A phenylalanine beside a leucine, in a loop of the target, a DUF2141 domain-containing protein, offered a hydrophobic patch to both chains of an antibody Fv. All structures and outcomes described here were computed, not measured.

Target sequence: MKYLLLLFPLLFVNAQSQTHTLTVTIHNIENVKGTLEIGLFNSNERFLEEGQAYKSKTVKVKNTSETFVIKDIPPGTYAISMFQDLNDDKICNQNLFGIPKEPYAFSNNFKPKFSAPSFEDCQFNLTSDKSLRIELMKF

Starting Fv: VH: QVQLVQSGAEVKKPGASVKVSCKAFGYTSTKTAVHWVRQAPGQGLEWVGWIKLDNGKTNYAQKFQGRVTMTRDTSISTAYMELSRLRSDDTAVYYCARILTFLELEIIWGQGTMVTVSS VL: DIQMTQSPSSVSASVGDRVTIACRASESVYNFLNWYQQRPGKAPQLLIYAADNLASGVPSRFSGSGSGTDFTLTINSLQPEDFATYYCQQYDSPPGTFGGGTKLEIK

Folding the sequences together gives this model.
Amino acid sequence: MKYLLLLFPLLFVNAQSQTHTLTVTIHNIENVKGTLEIGLFNSNERFLEEGQAYKSKTVKVKNTSETFVIKDIPPGTYAISMFQDLNDDKICNQNLFGIPKEPYAFSNNFKPKFSAPSFEDCQFNLTSDKSLRIELMKF
Amino acid sequence: QVQLVQSGAEVKKPGASVKVSCKAFGYTSTKTAVHWVRQAPGQGLEWVGWIKLDNGKTNYAQKFQGRVTMTRDTSISTAYMELSRLRSDDTAVYYCARILTFLELEIIWGQGTMVTVSS
Amino acid sequence: DIQMTQSPSSVSASVGDRVTIACRASESVYNFLNWYQQRPGKAPQLLIYAADNLASGVPSRFSGSGSGTDFTLTINSLQPEDFATYYCQQYDSPPGTFGGGTKLEIK
Repeated sequence: MKYLLLLFPLLFVNAQSQTHTLTVTIHNIENVKGTLEIGLFNSNERFLEEGQAYKSKTVKVKNTSETFVIKDIPPGTYAISMFQDLNDDKICNQNLFGIPKEPYAFSNNFKPKFSAPSFEDCQFNLTSDKSLRIELMKF
Repeated sequence: QVQLVQSGAEVKKPGASVKVSCKAFGYTSTKTAVHWVRQAPGQGLEWVGWIKLDNGKTNYAQKFQGRVTMTRDTSISTAYMELSRLRSDDTAVYYCARILTFLELEIIWGQGTMVTVSS
Repeated sequence: DIQMTQSPSSVSASVGDRVTIACRASESVYNFLNWYQQRPGKAPQLLIYAADNLASGVPSRFSGSGSGTDFTLTINSLQPEDFATYYCQQYDSPPGTFGGGTKLEIK
């Protein structure tokens, strides 16, 4: 009768396999220098806060298009923010009006109109491996 | 359409304080700053500072540090600028301004508030 | 603070003339330079942003140029409504300093 108690472990094995890979291609990189500083966010509360990304990536810019991979991501809702760090200070510098001074991008190719974007503006669901194509933009 | 409406003209004596309001109509975002700029009669424009509406953070020009206080009440879409220890050279029109869009940089101004400091 | 030096302080011109106004920053402000037009008794209005982009509704006779420290506003074929005071402002970083202004007067 001990074999009926083992059904529970099989359910846990299936749950352990649910992480996904995000492949991101950034294009329209006009100035081939510096790095892309990328943040993957998983909450509205922490969105765009310095040092509060769920995962982060730094990609050296060598071409007008760059592809990178972020692995081991649980299913959920995420948003991407990035900037091109042209002066190697690791900071997205803003002008007097709070507008980014360096090239930038957000998931969904969201273009801020009135203010900095919300998490909801940039969010996407990750329920399987996903490929995103994001255009680098300037103000 | 967005409009910024400022409080009416003020006459004050030296040493007093003045508080100017700037109310937004038709736009309720709290993610951007309200900027304050003044202009003495016959003179140029002078940046006073800004206040971010979402968190109340401020940045003041050093000339006004210690005398200016900017506050906001997001429930009524209103920003305030208070200037203390007034002197005659504080006589000016005080403007509020804020950006409306990032993409084609669009700035909207209040109508201005004349503050006169005289004995 | 970044100092903004504007020249000339005043200019007399006739309708139809071409006028240039200079603005110099004490250190690089890149292209973060606005030009404003102000008519008597009115709030300033944005004319040019990012050194050379016309603001919405601004006539094409206005143009801006420059980067770094040296900037120019040009008005081609002056119209009667162009007689006003013009200000530059750097917006790279606080404080958002203005130039001293250029009063454009009818000759």

Numbering is sequential along each chain, and antibody residues are marked heavy or light. The patch, target L96 and F97, lay between the two chains. Heavy CDR3 ran along target K111 to S115, and light D92 formed a salt bridge with target K101.

## Trial 1

Heavy F102→I and L103→E altered CDR3. The phenylalanine had touched target I99, P112, F114, S115 and F139, and the leucine target K111. The variant was predicted to bind more strongly than the start, and both changes were kept. Isoleucine preserved those contacts and a backbone hydrogen bond to target K113, while glutamate lay against target K111 and K113, forming a salt bridge with the former. An acid probably suited these lysines, although neither change was tested alone.

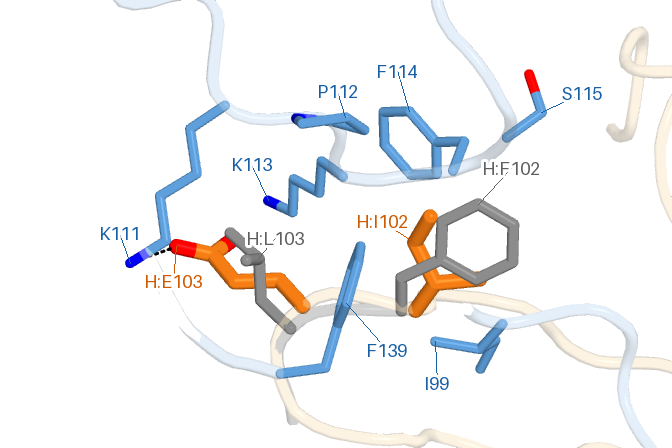
Heavy F102→I and L103→E, with old side chains gray, new ones orange, and target residues, including K111, K113 and F114, blue. Each close-up shows one of several predicted models, with close polar atoms joined by dashes; the description keeps to bonds found in a majority of the models.

## Trial 2

Heavy T32→N replaced a threonine that grazed target F114 and S115, and light N31→R a residue with no steady contact. For predicted binding, the pair was beneficial and was carried forward. The new asparagine hydrogen-bonded to the backbone of target F114 and rested against S115, while heavy K31 reached target A116. Since the arginine found no partner, asparagine seemed the likelier contributor.

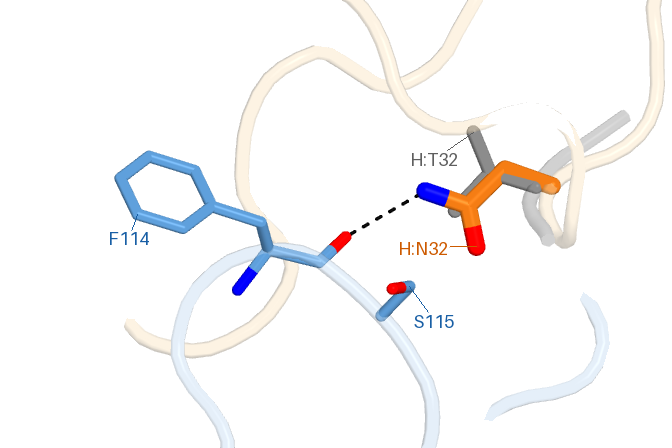
Heavy T32→N beside target F114 and S115.

## Trial 3

Heavy T101→Q and light P94→W replaced residues resting on target F114 and L96, respectively. The variant was modelled as a severely compromised binder and was discarded. Glutamine met target K113 instead of F114, and tryptophan only brushed target L96. Either larger side chain may have fitted poorly.

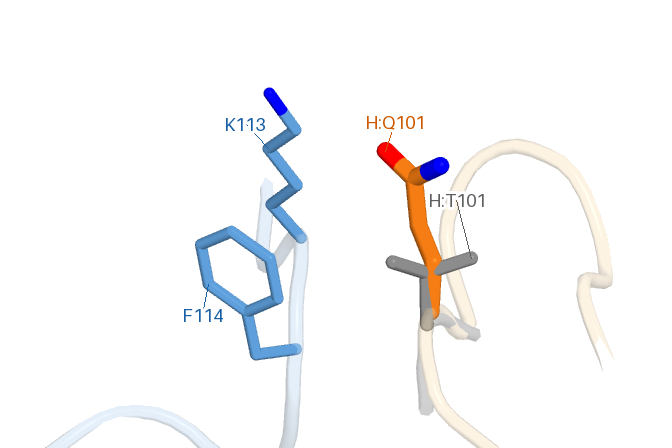
Heavy T101→Q with target K113 and F114.

## Trial 4

Heavy T101→S revisited the contact with target F114, while light V29→I changed a residue outside the interface. The predicted grip was about as tight as before, and neither change was adopted. Serine gave up the packing but hydrogen-bonded to the backbone of target K113, perhaps an even exchange.

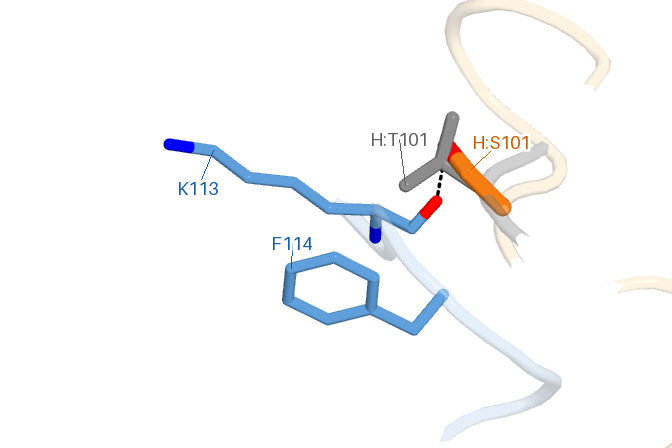
Heavy T101→S near target K113 and F114.

## Trial 5

Heavy L100→V and T101→V changed two neighbours of target F114, which the leucine had skimmed and the threonine had packed against. The variant was predicted to bind far less strongly than the best design so far and was dropped. Neither valine held target F114, and heavy K31 lost target A116. Valine resembles threonine without its hydroxyl, so the serine and glutamine results together with this one suggested a preference for a small hydroxyl side chain at heavy 101. Each, however, had a companion change.

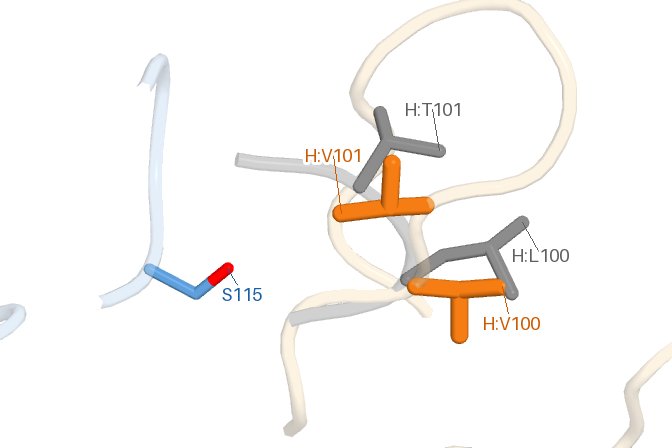
Heavy L100→V and T101→V near target S115, with the old binder laid onto the new pose.

## Trial 6

Light Y30→S removed a ring with no steady target contact, and light F32→W enlarged one lying against target N95 and K101. The changes were beneficial for computed binding, and both were retained. Tryptophan kept the same partners, and light R31 gained a hydrogen bond to the backbone of target F139. The broader ring may have covered its partners better, or the pair may have repositioned the loop.

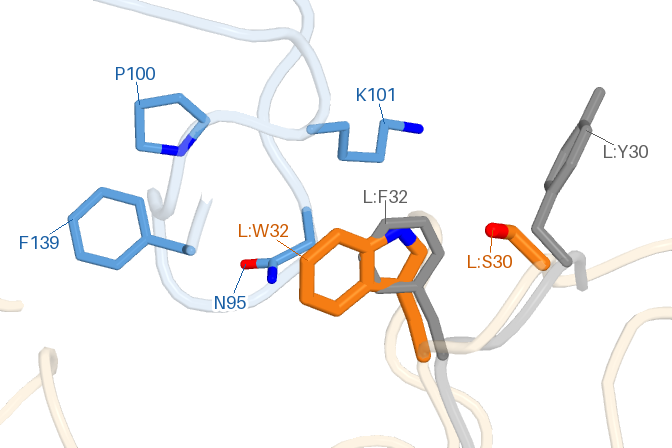
Light Y30→S and F32→W with target N95, P100, K101 and F139.

## Trial 7

Light W32→Y and Y91→F exchanged aromatic rings. The tryptophan had touched target N95 and K101, and the tyrosine target N95, L96 and F97. The variant was modelled as roughly equivalent to the best design so far, which stayed in place. Both rings kept those contacts, while target F139 met light F91 and heavy L105 instead of heavy I102. Both positions apparently tolerated another aromatic residue.

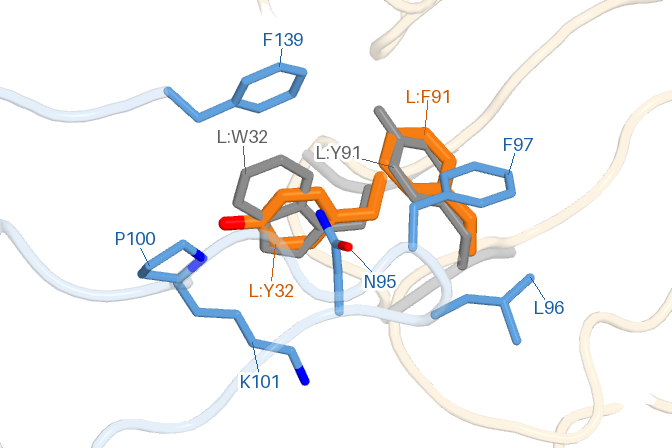
Light W32→Y and Y91→F beside target N95, L96, F97, K101 and F139.

## Trial 8

Heavy L100→V, at the edge of target F114, accompanied light W32→K, which replaced the ring against target N95 and K101. The predicted grip was looser, and the pair was rejected. Lysine only grazed target N95, and light R31 lost its hydrogen bond. Losing a flat surface and placing a positive charge near target K101 were plausible causes, though the valine could have contributed.

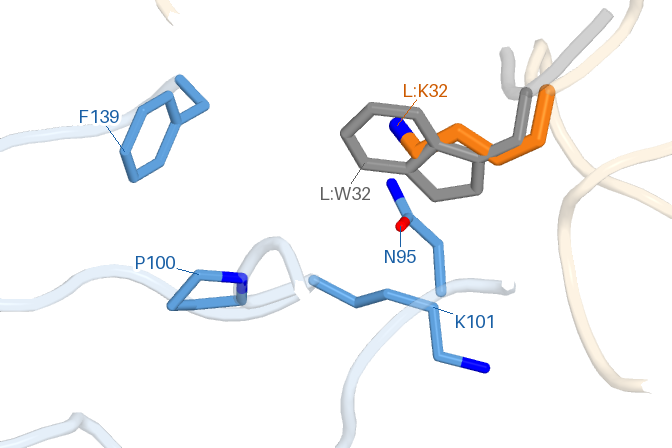
Light W32→K with target N95, P100, K101 and F139.

## Trial 9

Heavy N32→E replaced the residue bonded to the backbone of target F114, and light S93→Y one that brushed target L96. The variant was expected to bind less strongly and was set aside. Tyrosine added no contact. Glutamate still touched target S115 but lost the hydrogen bond, and heavy K31 lost its bonds to target A116 and P117. Unlike an amide, a carboxylate cannot donate a hydrogen bond, which may explain the disruption.

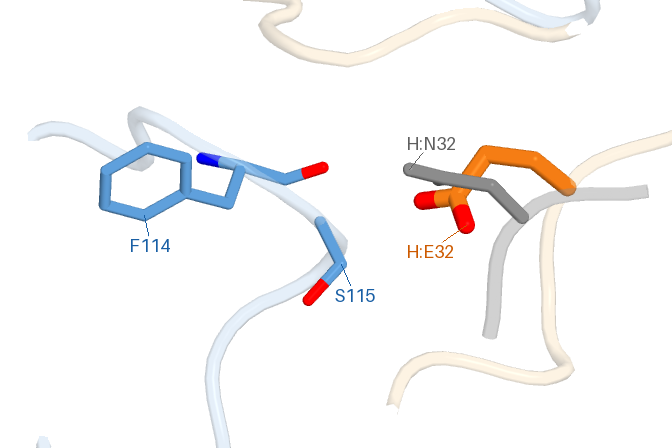
Heavy N32→E beside target F114 and S115.

## Trial 10

Heavy K31→Y and light R31→I replaced two basic residues. The lysine had touched target S115 and bonded to the backbone of A116 and P117, while the arginine had bonded to that of target F139. For predicted binding, the pair was detrimental and was not kept. Tyrosine retained only the packing, isoleucine made no steady contact, and heavy S29 and N32 also disengaged. Long hydrogen-bond donors probably suited these stretches of backbone better.

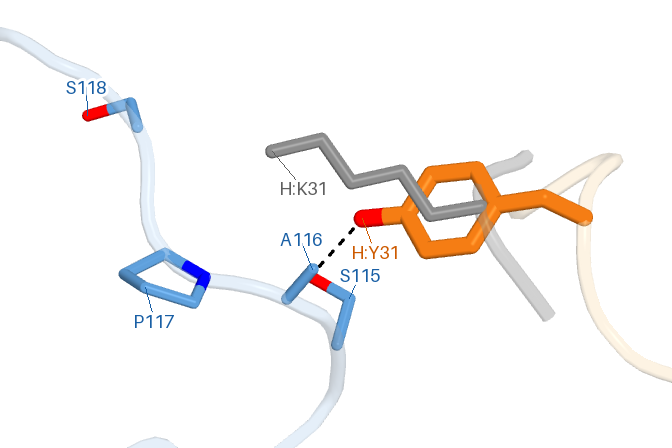
Heavy K31→Y along target S115 to S118.

## Trial 11

Heavy I102→L moved the branch of a side chain touching target I99, F114, S115 and F139. Light N34→Y enlarged one just reaching target F97. The variant was predicted to be a greatly compromised binder and was discarded. It could not be placed reliably on the target, so no contacts explained the loss.

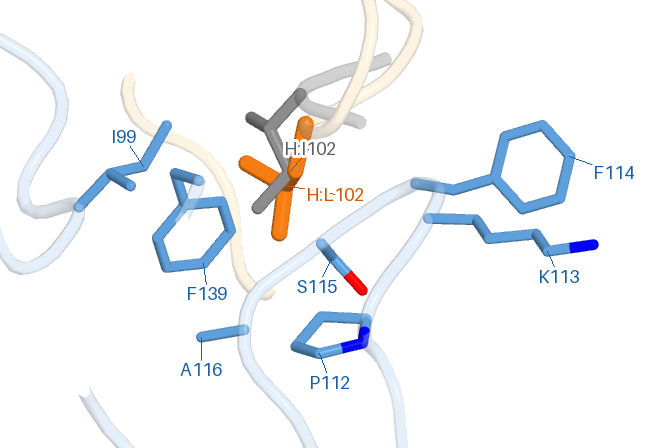
Heavy I102→L among target I99, F114, S115 and F139.

## Trial 12

Heavy W50→L and light N34→M changed residues in marginal contact with target L96 and F97, respectively. The computed grip was looser than before, and neither was retained. Leucine remained marginal. Methionine settled against target F97, but heavy L105 lost that contact, suggesting that one partner had displaced another. Removing the large tryptophan may also have cost structural support.

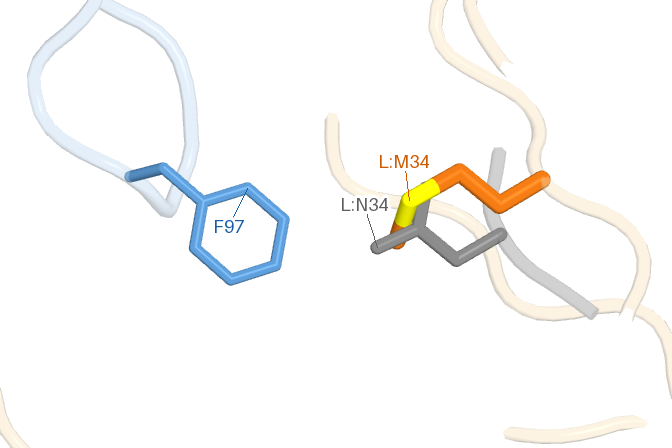
Light N34→M beside target F97.

## Trial 13

Heavy S29→R and N32→D replaced hydrogen-bond partners of target S115 and the target F114 backbone, respectively. The variant was predicted to bind less strongly than the best design so far and was dropped. Arginine touched both target residues and bonded to that backbone, but aspartate disengaged, as did heavy K31. As with glutamate, an acid at heavy 32 appeared to unsettle the loop.

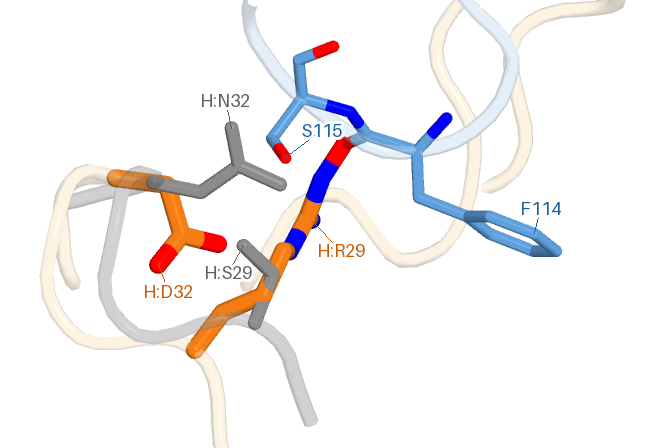
Heavy S29→R and N32→D with target F114 and S115.

## Trial 14

Heavy L105→F enlarged a residue resting on target F97, and light R31→N shortened the one bonded to target F139. The changes were detrimental to modelled binding and were rejected. Phenylalanine added contact with target I99, but asparagine lost the hydrogen bond and light W32 left target N95. The added packing apparently did not offset these losses.

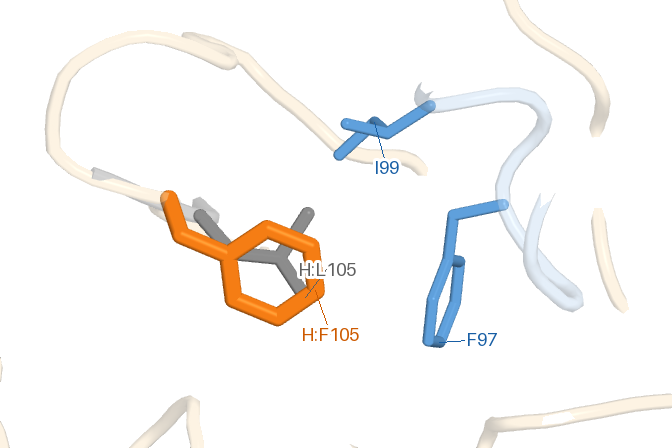
Heavy L105→F near target F97 and I99.

## Trial 15

Heavy E103→Q neutralized the acid against target K111 and K113, and light Y91→Q removed the ring against target N95, L96 and F97. The variant was predicted to be a compromised binder and was not adopted. Both glutamines kept their backbone hydrogen bonds, but heavy Q103 lost target K111 and light Q91 lost target N95. Lost charge attraction, lost aromatic surface or both could have been responsible.

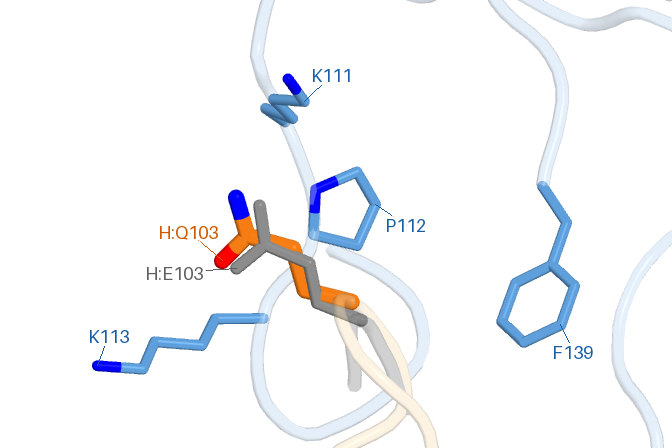
Heavy E103→Q with target K111, P112, K113 and F139.

## What the predictions favored

The best design came from trial 6 and carried heavy T32→N, F102→I and L103→E with light Y30→S, N31→R and F32→W. It was predicted to bind far better than the start, with moderate confidence in the modelled interface.

Final Fv: VH: QVQLVQSGAEVKKPGASVKVSCKAFGYTSTKNAVHWVRQAPGQGLEWVGWIKLDNGKTNYAQKFQGRVTMTRDTSISTAYMELSRLRSDDTAVYYCARILTIEELEIIWGQGTMVTVSS VL: DIQMTQSPSSVSASVGDRVTIACRASESVSRWLNWYQQRPGKAPQLLIYAADNLASGVPSRFSGSGSGTDFTLTINSLQPEDFATYYCQQYDSPPGTFGGGTKLEIK

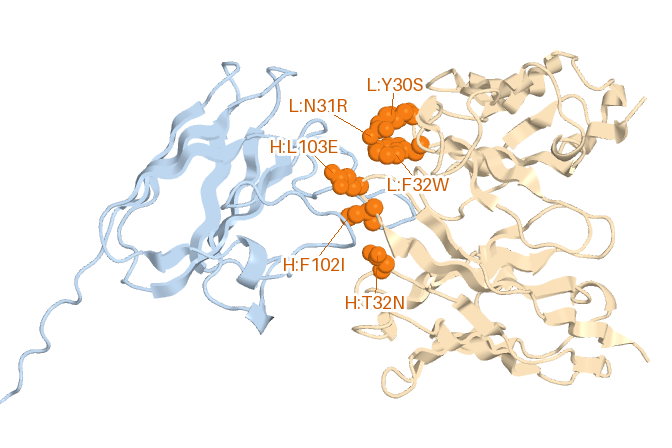
The final complex, with the target pale blue, the binder pale orange and side chains that differ from the start as orange spheres.

Because changes came in pairs, preferences at single positions remained inferences. The predictions favored enclosing target L96 and F97 with heavy H35, W47, I99, L105 and I107, light P94 and an aromatic residue at light 91. Target K101 suited a ring at light 32, with tryptophan in the best design, and the acidic light D92 nearby.

Along target K111 to P117, they favored a small hydroxyl side chain at heavy 101, isoleucine at heavy 102 and an acid at heavy 103. Hydrogen-bonding side chains at heavy S29, K31 and N32 held the same stretch, while light R31 reached target F139.

The predictions argued against acids at heavy 32, lysine at light 32, and giving up the basic residues at position 31 of both chains. They also discouraged extra bulk at light 34, light 94 or heavy 105, around target L96 and F97, even where it added a contact.